The target is an mRNA interferase from Actinomycetota, or possibly one domain of it. Its binding site combines helices, strands and loops, with hydrophobic side chains lying among charged groups and exposed backbone. The binder is a helical minibinder of 90 residues.

Target sequence: MNPGTIWYAKPDPTVGREQTGRRPVLVVSSSDFARNIPDLVVAVPLTSRDRGLRHHISVVGDDTNLESETWALCEQVRAISRSRLDRMVGTVDRATLEAVRGVIATFLDL

Starting binder: MKERNLSPKKNYKIFQAIVEILKERLPEKDDRADNIVKLRATFLIVEYLKNEEKFKKRLRKVAKKLFKSEEVVEEVVEEVLKKLEEIVKQ

Structure prediction before any mutation:
């Protein structure tokens, strides 16, 4: 999985209160991580709902292929099975990926 | 310290072992606890593959954030190190 790619992800039936239905997610795990543990990705859910929070990062890029304004819900970052990634949608620009990764690093005290 | 070059299968087993050992001692085993431990384990496995001394230091830090007792922290660290050594040798 390449970092900065947007995918539709299937819900994980083993996780109780996770949002139902397919949802776009942004892959934030590195290429190096993907080579070493290809069955796992770290991803952030995306939403078209602007809640105005500082840690909800606007998703930007010429090739996102998203039809509406979109935000990354950084506090909802998860380590998920690669098998949950259904269909690639597009990519974010580097500034967006770096901003999202920066917020996650803060949350994990990295 | 030398970087480790293990198979993806072994790397995933190492990740799982870290998650299982950390989770077993938590008072709550719900989805939030599972996700937090998994996220921390993804960063720990990267350290393990690159620099084992840095990994040991980071692992202890993570355990201190999860557990109050210094005795439990050291038991968890020792259990992780022993289990990872077993996996690497297989």

All structures and binding effects here come from computation, and none from measurement.

At the start, the binder's first helix meets the target from N36 to L40. Its second helix supplies most of the contacts, reaching target residues that include F33, V42, V77, R78, L108 and L110. From the third helix, binder K65 forms a salt bridge with target D109. Each round edits the parent, meaning the best design so far, and is judged against it.

## Round 1: N11Y

What happens when N11Y puts an aromatic ring in the binder's first helix?

Prediction: The design is expected to be a far weaker binder, and the edit is dropped. Binder N11 hydrogen bonds to the backbone of target N36 and rests against target I37. With tyrosine, the model cannot place the binder reliably, so the new contacts are unknown. A short amide probably fits this backbone site in a way that a bulky ring cannot.

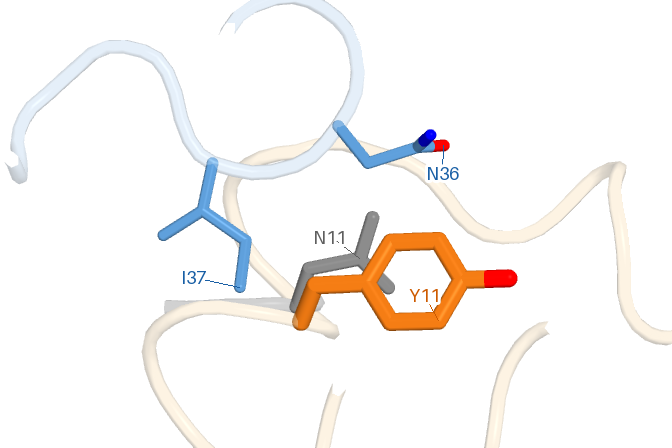
N11Y beside target N36 and I37, with the old side chain in gray, the new one in orange and the target's residues in blue. Each close-up shows one of several predicted models, with close polar atoms joined by dashes; a bond that most other predictions lack is treated as absent in the text.

## Round 2: Y12M

One position along, how does the binder fare with Y12M?

Prediction: It comes out ahead and becomes the parent. Binder Y12 only grazes target I37, whereas methionine packs against both I37 and L40 of the target. A flexible, nonpolar chain seems to follow these branched side chains more closely than a rigid ring.

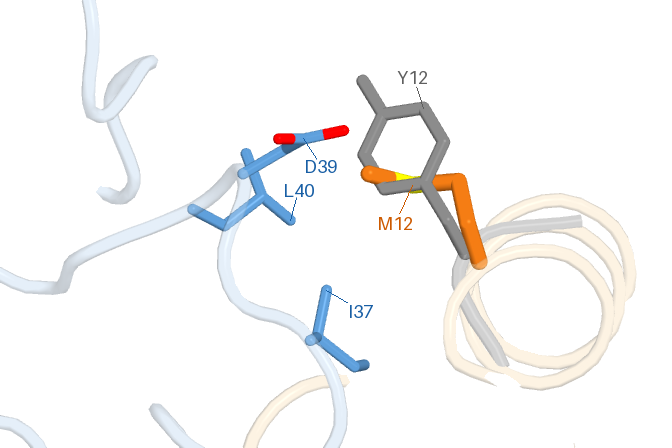
Y12M with target I37, D39 and L40.

## Round 3: F15Y

Does F15Y, which adds a hydroxyl to a ring in the first helix, make a difference?

Prediction: The two designs are about level, so the parent stays. Binder F15 touches target I37 and L40. Tyrosine keeps only L40, and binder M12 also slips off I37. These losses carry no clear cost, and the hydroxyl brings no evident benefit.

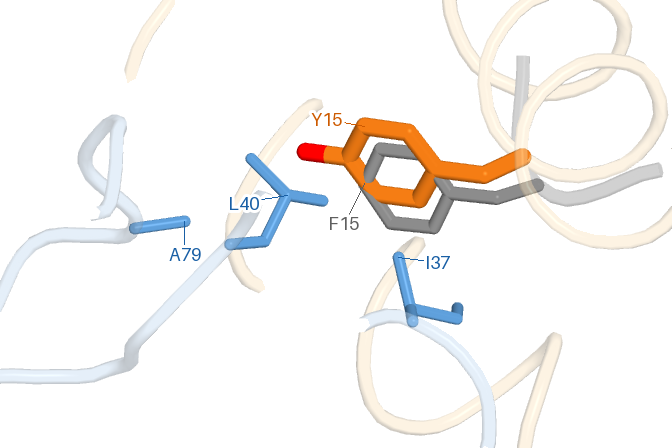
F15Y with target I37, L40 and A79.

## Round 4: R40Y

In the binder's second helix, what comes of trading a charge for a ring with R40Y?

Prediction: This is a predicted gain, and Y40 is carried forward. Arginine and tyrosine both pack against target L108 and hydrogen bond to its backbone, so the contacts alone do not explain the result. Tyrosine may offer leucine a firmer, less polar surface while preserving the bond.

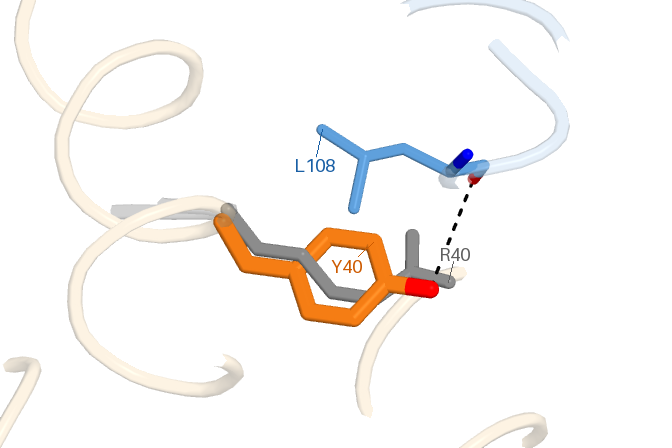
R40Y with target L108.

## Round 5: V46L

Farther along the second helix, V46L lengthens a nonpolar side chain. How does it compare?

Prediction: The design is expected to be a stronger binder, and it becomes the parent. Binder V46 touches target F33, while leucine reaches target D32 as well. The extra reach probably improves packing against this target helix, and leucine's greater preference for helices may also help.

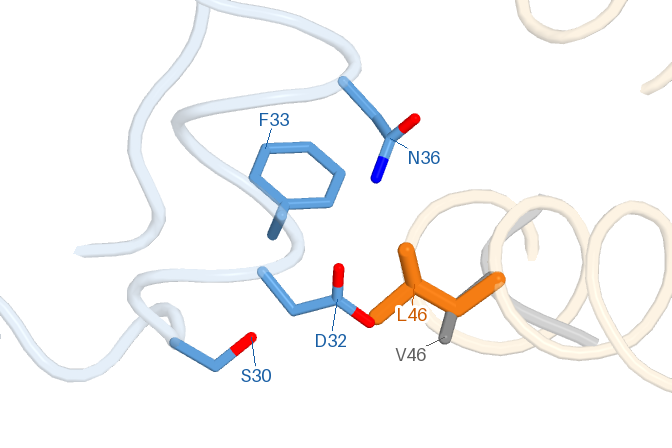
V46L with target S30, D32, F33 and N36.

## Round 6: N35L

What if N35L replaces an amide in the second helix with a nonpolar group of similar size?

Prediction: The predicted loss is large, and the parent stands. Binder N35 hydrogen bonds to the backbone of target V77 and lies against target R78. Leucine keeps the packing but cannot make the bond. The salt bridge from binder D31 to R78 also disappears, and binder M12 and F15 lose target I37.

New contacts from binder R58, K61 and V62 to target L110 do not compensate. Changes this widespread suggest that N35 helps set the position of the whole binder.

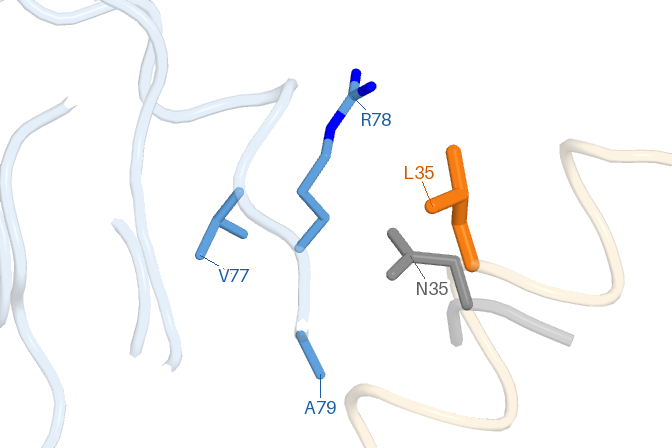
N35L with target V77, R78 and A79.

## Round 7: F15Y

Does F15Y behave differently in a parent that now carries Y40 and L46?

Prediction: Again there is no clear change, and F15 stays. Tyrosine keeps target L40 and gives up target I37. Binder K61 gains target L110, while binder L39, I45 and L46 lose target L108, F33 and D32, respectively. Evidently some packing can shift without altering the overall result.

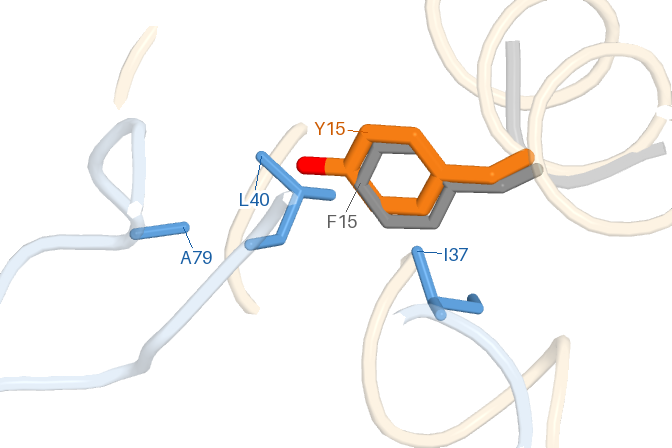
F15Y in the later parent, with target I37, L40 and A79.

## Round 8: L39F

How does the middle of the second helix respond to the larger side chain of L39F?

Prediction: The design comes out far behind, and L39 is retained. That leucine packs against target V77, R78 and L108. Phenylalanine keeps V77 and L108 but exchanges R78 for target I104. Although binder M12 gains target D39, binder F15 loses target I37.

Two polar links also break: the salt bridge from binder D31 to target R78, and the hydrogen bond from binder Y40 to the target L108 backbone. The ring probably takes up enough room to displace its neighbors.

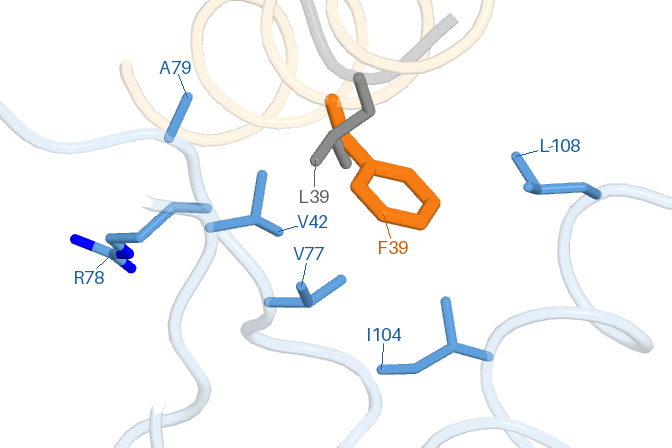
L39F with target V42, V77, R78, A79, I104 and L108.

## Round 9: L49E

What does a negative charge do late in the second helix, introduced by L49E?

Prediction: The design is expected to be a weaker binder, so the edit is set aside. Binder L49 rests against target N36, which glutamate hardly reaches. Binder N11 picks up packing on N36, but that is not enough. Even a polar residue offers a surface to pack against, and leucine seems to cover it better.

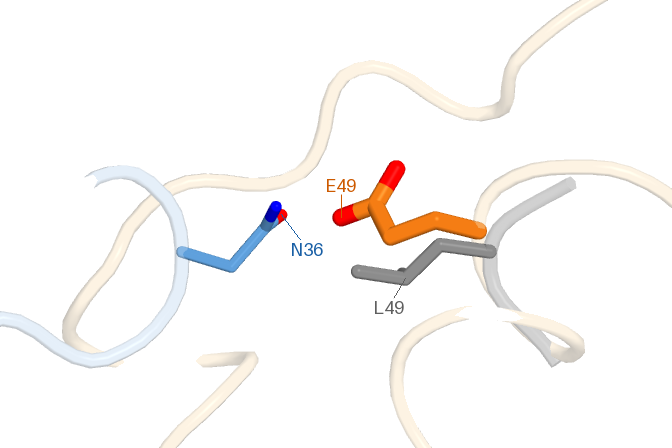
L49E with target N36.

## Round 10: K50R

Next door, does it matter that K50R exchanges one positive side chain for another?

Prediction: The result is essentially a tie, and the parent keeps K50. Lysine and arginine each form a salt bridge with target D32, which suggests that either shape delivers the charge adequately.

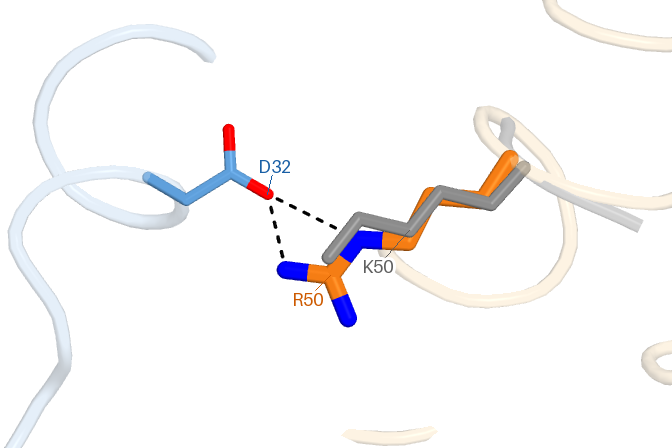
K50R with target D32.

## Round 11: N35Y

Back at binder position 35, what follows from N35Y, a large side chain with a polar tip?

Prediction: It falls far behind the parent in the prediction and is discarded. Tyrosine touches target R78 but lacks asparagine's hydrogen bond to the target V77 backbone. Binder D31 loses its salt bridge to R78, binder L39 loses its packing there, and binder F15 leaves target I37. Binder K61 and V62 gain target L110.

The pattern resembles N35L. A hydroxyl at the far end of a ring is apparently no substitute for a short, well-placed amide.

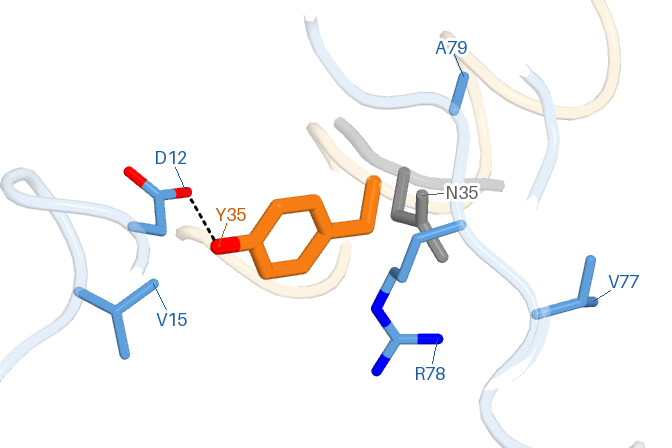
N35Y with target D12, V15, V77, R78 and A79.

## Round 12: L49A

How does L49A, which trims a second-helix side chain to a methyl group, work out?

Prediction: It brings a predicted loss, and L49 remains. Alanine makes little of leucine's contact with target N36, although binder N11 gains packing on target N36 and I37. Since both alanine and glutamate fall short, the lost packing is a likelier common cause than charge.

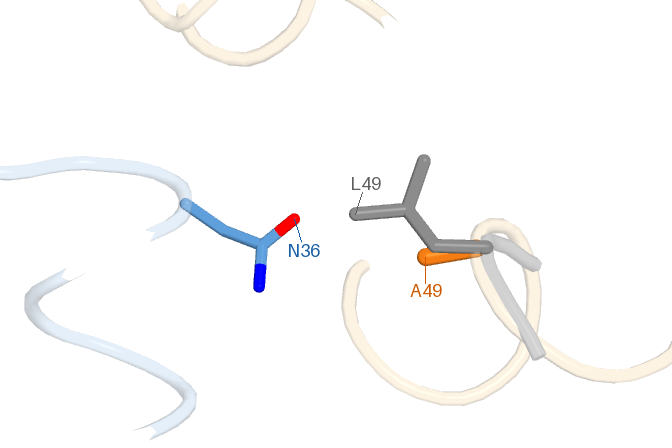
L49A with target N36.

## Round 13: T42L

What is the effect of T42L, which makes a small second-helix residue larger and more hydrophobic?

Prediction: A much weaker binder is expected, and the parent is unchanged. Binder T42 fits against target F33 and V42, whereas leucine touches only F33. Binder M12 and F15 also lose target I37, and binder I45 loses F33. The larger side chain makes fewer contacts, as though it props the surfaces apart.

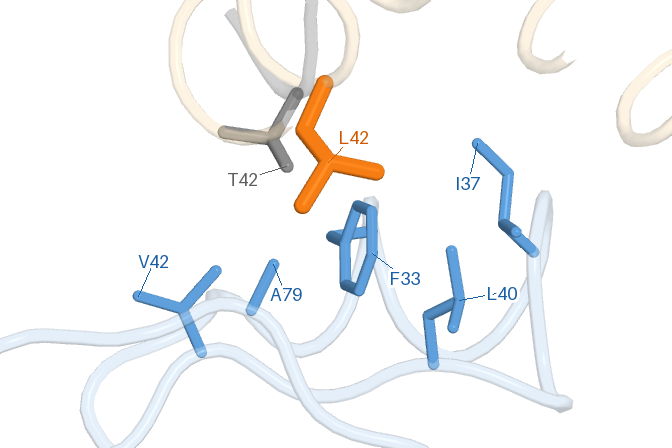
T42L with target F33, I37, L40, V42 and A79.

## Round 14: F15L

In the first helix, what changes when F15L removes the aromatic ring?

Prediction: Neither design has a clear edge, so F15 is kept. Leucine preserves phenylalanine's contacts with target I37 and L40 and adds target F33. Elsewhere, binder K61 gains target L110 and binder L39 loses target L108. Together with F15Y, this suggests that the position accepts a range of bulky, mostly nonpolar side chains.

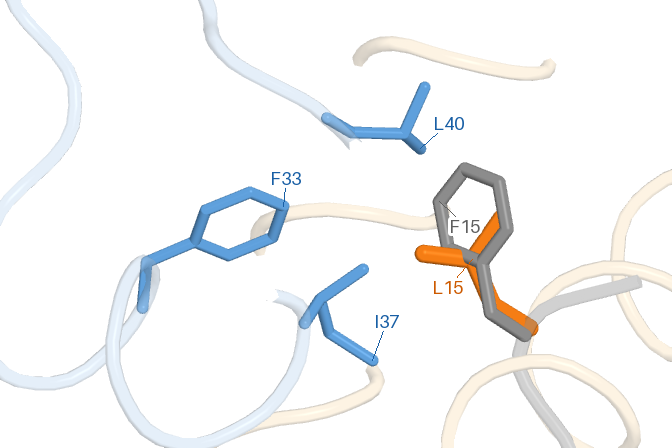
F15L with target F33, I37 and L40.

## Round 15: N11I

How does N11I fare, placing a compact, branched side chain in the first helix?

Prediction: The design comes out far behind and is not kept. Binder N11 hydrogen bonds to the target N36 backbone, which isoleucine's side chain cannot do. As with tyrosine, no dependable binding arrangement emerges. Two quite different replacements give the same result, pointing to the amide's bond as the likely missing feature.

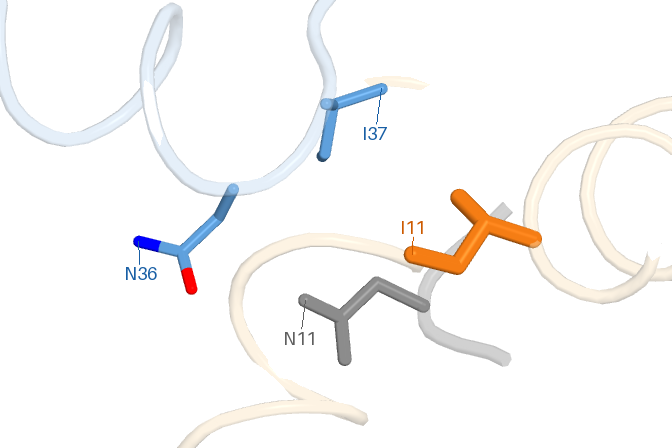
N11I with target N36 and I37.

## Round 16: F43I and K89A

What happens when F43I in the binder's second helix is combined with K89A in its fourth?

Prediction: The pair gives a predicted gain, and both edits are kept. Binder F43 packs against target L108 and L110, while isoleucine touches only L110. Binder Y40 also loses its contact with L110. Neither lysine nor alanine at binder position 89 makes a lasting contact with the target. The contacts do not explain the gain, and neither edit can be credited alone.

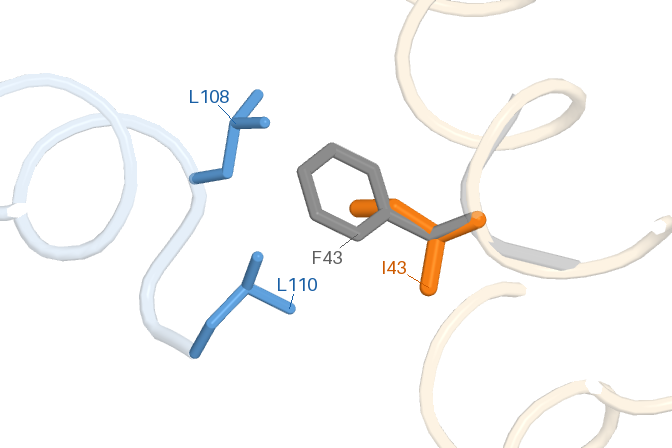
F43I with target L108 and L110.

## What the target wants

The best design carries Y12M, R40Y, F43I, V46L and K89A. It is expected to be a much stronger binder than the start, and its interface is modelled with confidence.

Final binder: MKERNLSPKKNMKIFQAIVEILKERLPEKDDRADNIVKLYATILILEYLKNEEKFKKRLRKVAKKLFKSEEVVEEVVEEVLKKLEEIVAQ

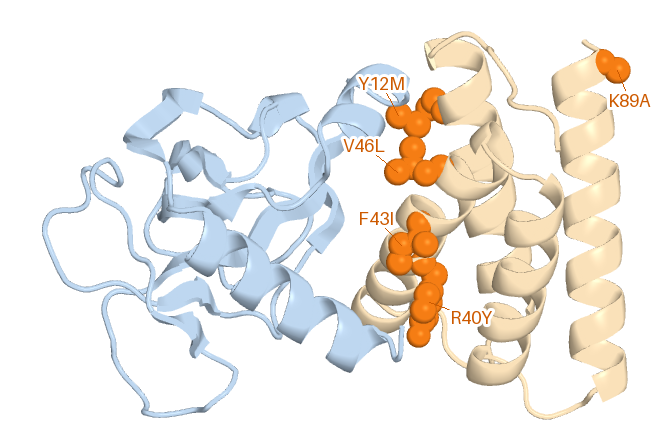
The whole final complex, with the target in pale blue, the binder in pale orange and the side chains that differ from the start as orange spheres.

The predictions favor asparagine at binder positions 11 and 35, bonding to the backbone of target N36 and V77. They also favor keeping the salt bridges from binder D31, K50 and K65 to target R78, D32 and D109, respectively. Of these three binder positions, only 50 is tested directly, and arginine serves about equally well there.

Around these links, the predictions favor nonpolar packing of the appropriate size. Binder M12 suits target I37 and L40, and binder position 15 accepts phenylalanine, tyrosine or leucine. Binder Y40 suits target L108, while binder L46 and L49 cover the target helix at D32, F33 and N36. Binder I43 against target L110 is supported only in combination with K89A.

The edits to avoid, on these predictions, are those that replace either asparagine with a bulky or nonpolar residue, enlarge binder L39 or T42, or give up the packing of binder L49.